# Mutations in a minibinder modeled against a VapC family toxin

This site on a type II toxin-antitoxin system VapC family toxin from a Gemmatimonadales bacterium poses a mixed chemical problem. Leucine, valine and isoleucine side chains lie among acidic and basic residues and exposed loop backbone, so a binder must cover a nonpolar patch while accommodating its polar rim. All structures and binding effects described here were computed, and none was tested experimentally.

Target sequence: MLPGGAGGRTPSASAREHGSRGTSDESGAARDSHAPPEASEAHRTRYAGTGRSGTLSGRPRRVSAAYVDTSAIVSITFVEAGADEIVRRLRGCRDLMSSNLLEAELRSVCAREGKPFPGDLVSGFSWVQPNRPLSAEMRTALRAGYLRGADLWHVACALYVARRPSDVSFITLDERQAEVAAALNFRIA

Starting binder, 63 residues: KKKKKEKKKKEMKKLAEMKRKLALAYKKANSNSGDGKSYFFYDVIYFYYEFQKVKKKILKKLQ

Structure prediction before any mutation:
Amino acid sequence: MLPGGAGGRTPSASAREHGSRGTSDESGAARDSHAPPEASEAHRTRYAGTGRSGTLSGRPRRVSAAYVDTSAIVSITFVEAGADEIVRRLRGCRDLMSSNLLEAELRSVCAREGKPFPGDLVSGFSWVQPNRPLSAEMRTALRAGYLRGADLWHVACALYVARRPSDVSFITLDERQAEVAAALNFRIA
Amino acid sequence: KKKKKEKKKKEMKKLAEMKRKLALAYKKANSNSGDGKSYFFYDVIYFYYEFQKVKKKILKKLQ
């Protein structure tokens, strides 16, 4: 009897405990949606297959962090103009970050072009996971210049995760996006 | 026809070697502790890109 099962404690006690109410918040109802047998391993692969997951929000960072726009990774995947420079710029970047929009955009382009998704290419990324709407970041970015929705989202995520923009390189092939990021004091070189 | 076959064979050997380098880079990046892994991940990107460049060049020749 000694275990914390002290509640009910008898066989009939276990039968009384069919209400999910007693386990509402911490029960597994909400959490069990994330806890299949592979959940511990699966959540590490959710963001890049074999990549290490990591939330970088609010954490002090060393100077070598980079936020990578989808255009940069697409250029590498498809060997497009500008990819050589992107690969050179990534040299020396210790922590590569992006948002899940990059995965959506890259998977979409790969499906359209009949190319396998390059999981190895993004497996080492850290994925920015905003825990709130980024309305303020979007307004800040648009004051620096116009961006279409997807480009705006990436800049907003970079603003969200950066302790200071000058601590983060913003890696993109889009000239307008690069100009906006530069005006916000991200490193562009 | 013999020159073309030899050239294709040489290019396929180059692709195989590059694929081995990519696999090694990936294995090395994953085998380090969390604090060491990010330092080696650039090699995964680099060798992936080099492999794609050669592969694209070969596909153009098959057109």

The binder met the site mainly through its second helix. Mutations were made in the binder, and each trial was built on and compared with the best design so far.

Trial 1. F41V and V44E altered two residues of the second helix: F41 had rested against target L96 and L121 through F125, and V44 against target D120. Predicted affinity decreased sharply. V41 reached only target L96 and G124, while E44 put a negative charge beside D120. Lost packing and repulsion were both plausible causes.

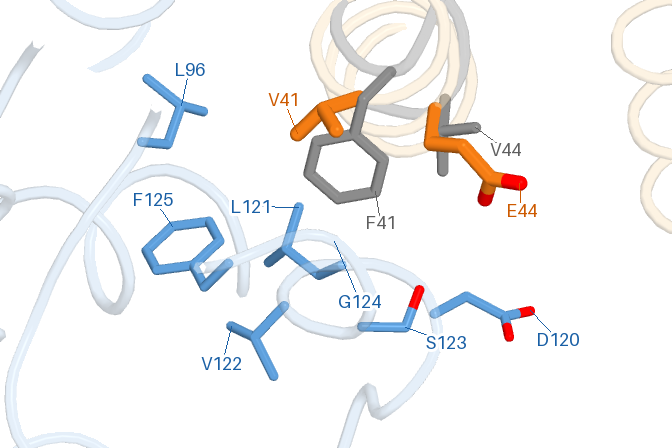
F41V and V44E near target L96 and D120 through F125, with old side chains gray, new ones orange and target residues blue. Throughout, dashed lines are the polar contacts of just the one model drawn; some don't hold up in repeat predictions, and the text doesn't count them.

Trial 2. N30L changed a first-helix residue with no steady target contact. Y49N replaced a tyrosine that lay against target I76, V79, A83, D84 and V87 and hydrogen-bonded to the side chain and backbone of D84. The variant was much less likely to bind, by the model. It could not be placed reliably, but asparagine was probably too short and polar to cover that patch.

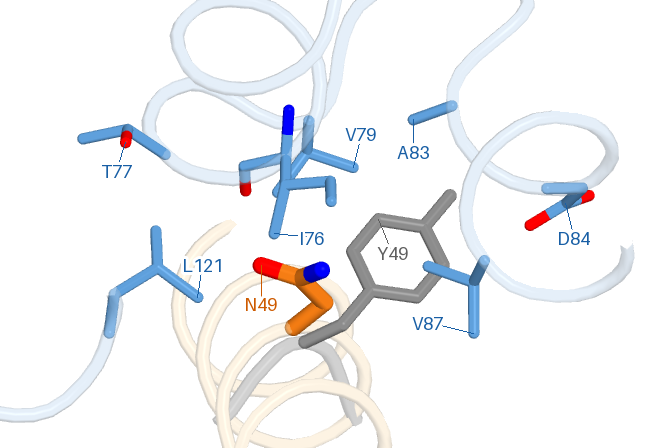
Y49N, with the variant laid onto the earlier pose, near target I76, V79, D84 and V87.

Trial 3. I45T and Y49R replaced the isoleucine touching target L90 and L121 and the same tyrosine. The predicted effect was strongly negative, and again no dependable pose emerged. Arginine might have paired with target D84, but making two central residues more polar probably cost too much nonpolar contact.

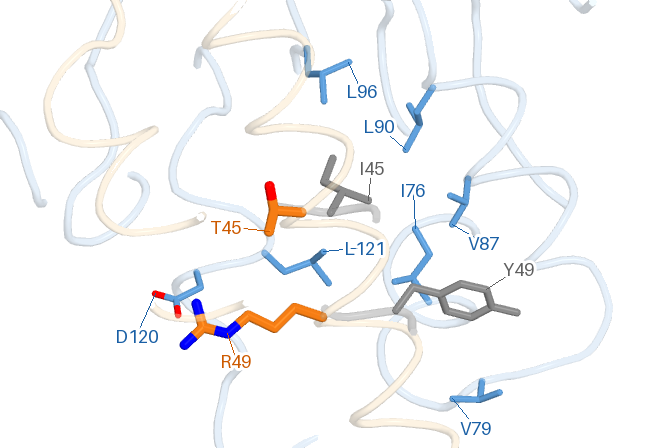
Y49R and I45T, with the variant laid onto the earlier pose, near target I76, V87, L90 and L121.

Trial 4. V44K and I45L changed the valine beside target D120 and the isoleucine on target L90 and L121. This pair was predicted to bind worse. K44 hydrogen-bonded to the backbone of D120 without forming a salt bridge, and L45 added target I76 and V87, while binder F41 lost target V122 and S123. The added contacts may have come at the expense of the neighboring fit.

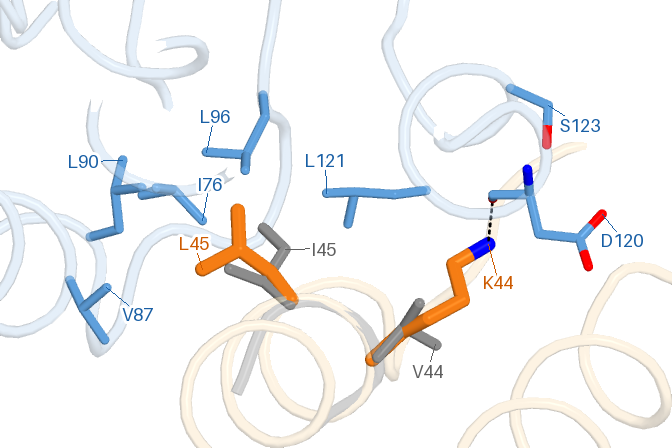
I45L and V44K near target I76, V87, L90, D120 and L121.

Trial 5. Y49I revisited the tyrosine bonded to target D84, and K56M replaced a lysine that touched target V79 and hydrogen-bonded to the backbone of F78 and V79. The mutations were predicted to be damaging. The pose shifted, and both new residues kept nonpolar contacts but made none of those hydrogen bonds, suggesting that packing alone was insufficient here.

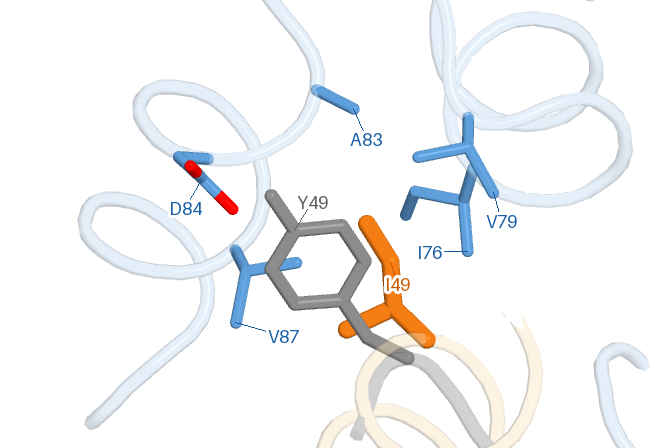
Y49I, with the old binder laid onto the new pose, near target I76, V79, A83, D84 and V87.

Trial 6. A29L enlarged a first-helix residue lacking steady contact, and Y42H replaced a tyrosine lying on target V87, L90 and R91. Predicted affinity increased, and both mutations were carried forward. L29 grazed target S123 and G124, and H42 hydrogen-bonded to the backbone of target R91 and C93. Binder D43 gained a salt bridge to R91, Y46 settled against R91, and I45 reached target V87. The smaller, polar ring may have suited this helix end, although L29 could also have contributed.

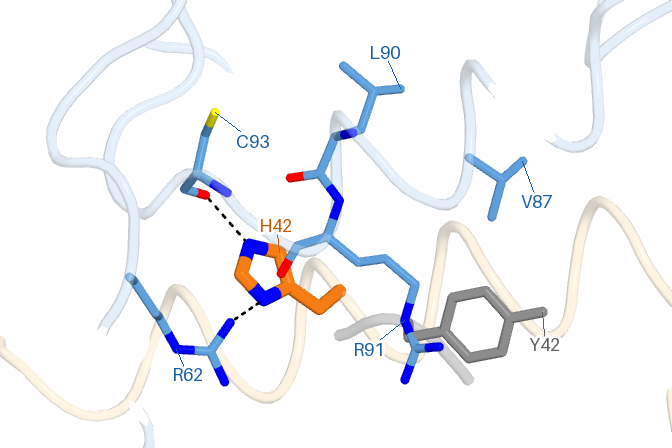
Y42H near target V87, L90, R91 and C93.

Trial 7. N30K and K37R changed two residues that had no steady target contact. The variant was predicted to bind better and became the best design so far. K30 stayed out of contact, R37 brushed target S123 and G124, and binder L29 now rested on S123, although the D43 salt bridge disappeared. Closer coverage of this loop may have helped, but the contacts gave only a weak explanation.

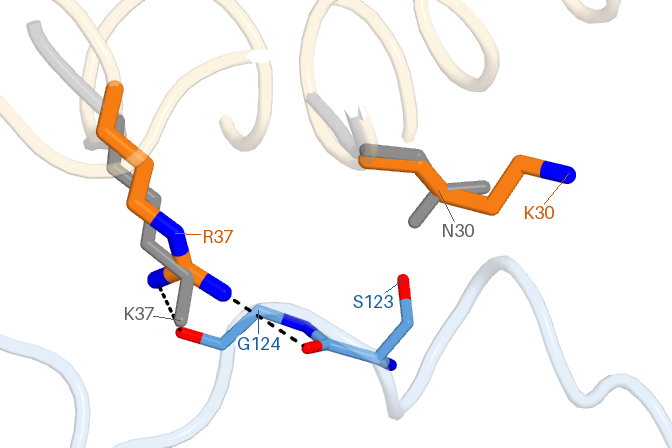
K37R and N30K, with the old binder laid onto the new pose, near target S123 and G124.

Trial 8. K8I changed a first-helix residue with no steady contact, and F41M replaced the ring then touching target L96, L121, G124 and F125. The predicted effect was positive, and both were retained. I8 made no steady contact, and M41 touched only L96 and G124. However, the pose shifted, bringing binder Y26 onto target S123 and R37 onto G124. Flexible methionine may have let these neighbors settle, which would make the shrunken contact at position 41 an incomplete explanation for trial 1.

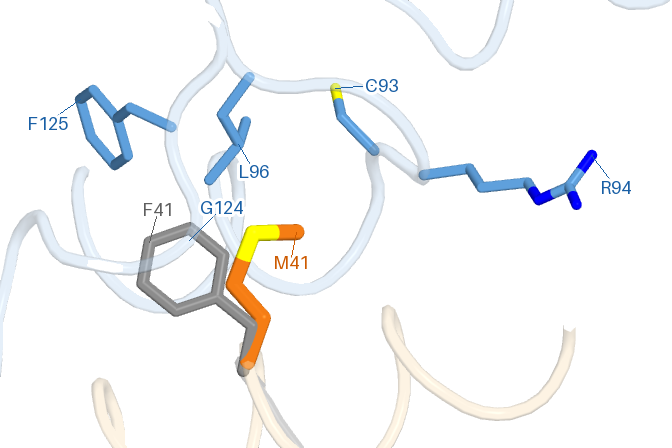
F41M, with the old binder laid onto the new pose, near target L96, G124 and F125.

Trial 9. Y26N and V44R replaced two residues touching target D120, with Y26 also covering target S123. Predicted affinity fell steeply. Both new residues hydrogen-bonded to D120, and R44 also to S123, but binder L29 left S123 and H42 lost a hydrogen bond to target R91. The new polar contacts apparently could not replace the fit of the ring and the compact valine.

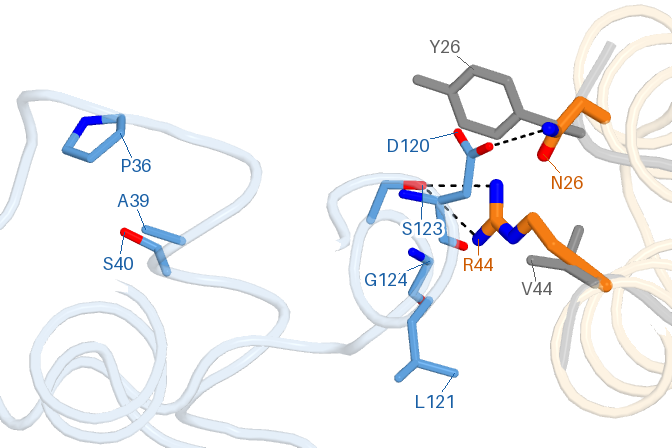
Y26N and V44R near target D120, L121, S123 and G124.

Trial 10. V44M lengthened the residue against target D120, and Q52N shortened a glutamine hydrogen-bonded to target K115. The variant was less likely to bind, by the model. M44 still touched D120, N52 switched to the backbone of target I76 and T77, and binder L29 lost target S123 as the pose shifted. The longer side chain at position 44 may have displaced the first helix.

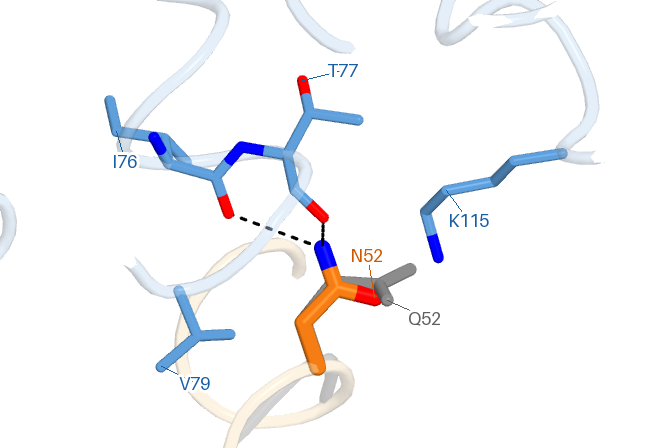
Q52N near target I76, T77, V79 and K115.

Trial 11. S38V replaced a serine resting on target R94, while Q52N again changed the partner of target K115. The pair was predicted to be tolerated, with essentially no change, and was not carried forward. V38 kept the R94 contact, and N52 bonded to the backbone of target T77 and touched V79, while binder R37 lost target G124. Gains and losses may have balanced, hinting that V44M was the greater liability in trial 10.

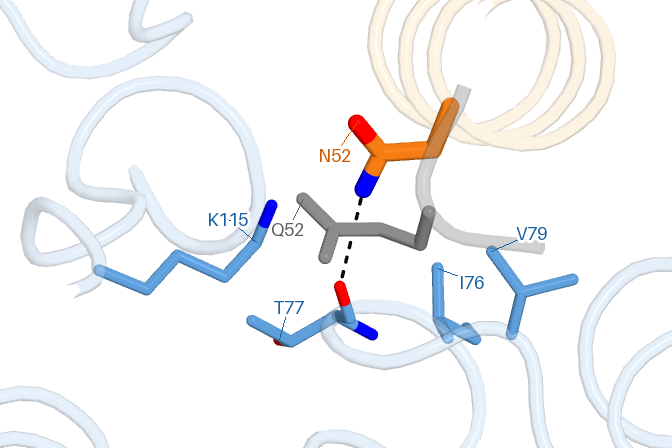
Q52N beside target I76, T77, V79 and K115.

Trial 12. Y49L and Q52N changed the residues hydrogen-bonded to target D84 and K115, respectively. Predicted affinity decreased. N52 kept the K115 bond, and L49 touched the same five target residues as tyrosine but made no hydrogen bonds. The shifted pose also brought the binder's acidic E50 near D84. As in trial 5, the missing hydroxyl was a likely contributor.

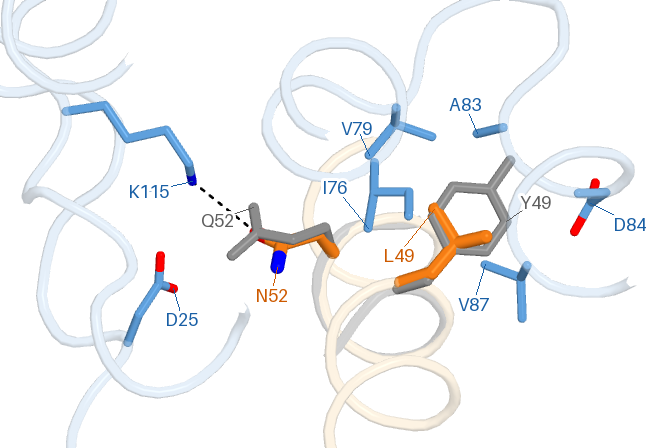
Y49L and Q52N, with the old binder laid onto the new pose, near target I76, V79, D84, V87 and K115.

Trial 13. E17I and L22Y altered the first helix, where binder E17 had no steady contact and L22 only grazed target D120. The predicted effect was negative. I17 remained out of contact, and Y22 leaned on D120 and hydrogen-bonded to it, but binder Y26 and L29 both lost target S123. The larger ring may have pushed the helix away from that loop.

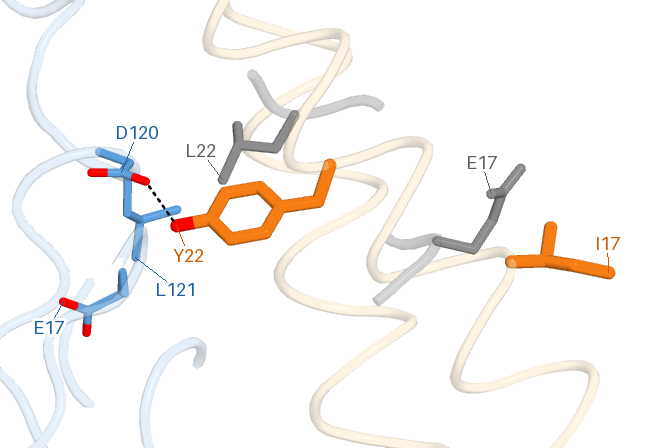
L22Y and E17I near target D120 and L121.

Trial 14. Y46V replaced a ring lying on target R91, and Q52N shortened the glutamine bonded to target K115. The design was predicted to bind worse. V46 still touched R91, and N52 bonded to K115 and the backbone of target I76 and T77. Nevertheless, binder Y26, L29 and R37 lost packing against target S123 or G124, so the shifted pose probably outweighed the local gains.

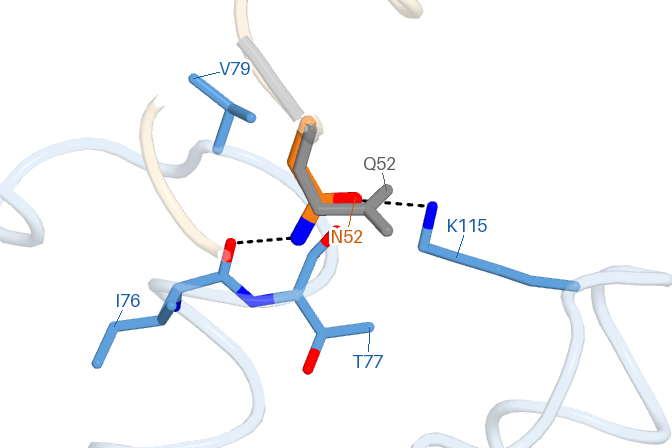
Q52N with target I76, T77, V79 and K115.

Trial 15. R37I replaced an arginine that touched target G124 and bonded to its backbone, despite lying near the like-charged target R46. K53E reversed the charge of a residue on target V79. These mutations were predicted to be damaging. I37 made no steady contact, and E53 stayed on V79, but binder Y49 lost both hydrogen bonds to target D84. Losing the G124 contact and adding an acid near D84 may both have mattered.

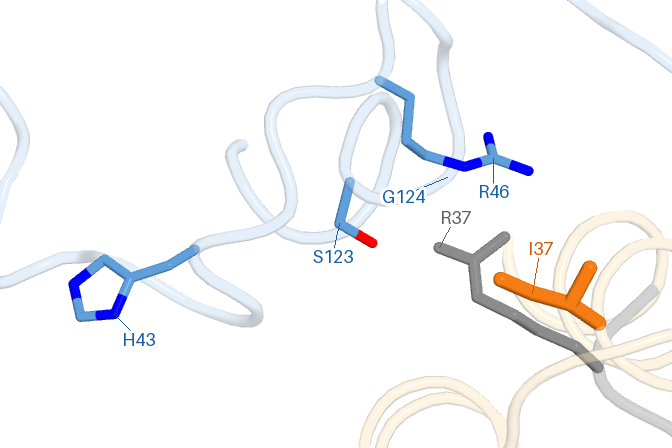
R37I near target H43, R46, S123 and G124.

The best design overall came from trial 8 and carried K8I, A29L, N30K, K37R, F41M and Y42H. It was predicted to bind far better than the starting design, with a confidently modeled interface.

Final binder: KKKKKEKIKKEMKKLAEMKRKLALAYKKLKSNSGDGRSYFMHDVIYFYYEFQKVKKKILKKLQ

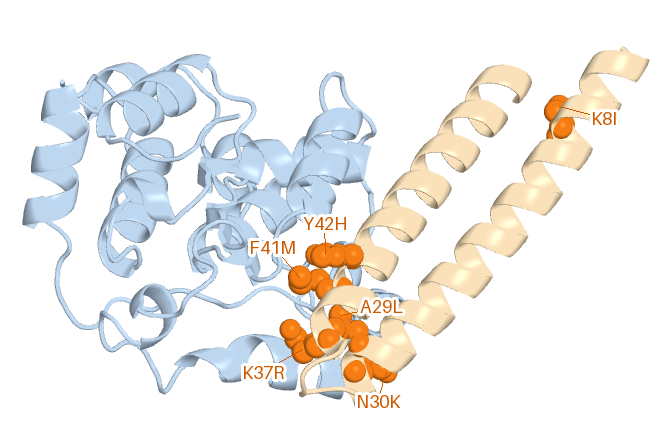
The final complex, with the target pale blue, the binder pale orange and side chains that differ from the start shown as orange spheres.

Because mutations came in pairs, the preferences at individual positions remained inferences. The predictions favored a nonpolar center of binder I45, Y48 and Y49 over target I76, V87, L90 and L121, with the Y49 hydroxyl available to target D84. They also favored flexible methionine at binder position 41, compact valine at 44, and histidine at 42 to meet the backbone of target R91 and C93. At the rim, the preferred design had Y26, L29 and R37 along target S123 and G124, Y46 on R91, and K56 at the backbone of V79, while positions 38 and 52 appeared more permissive. The predictions argued against replacing Y49, making position 45 polar, placing long or charged residues at 44, bringing acids near target D84 or D120, and gaining a local hydrogen bond at the cost of packing elsewhere.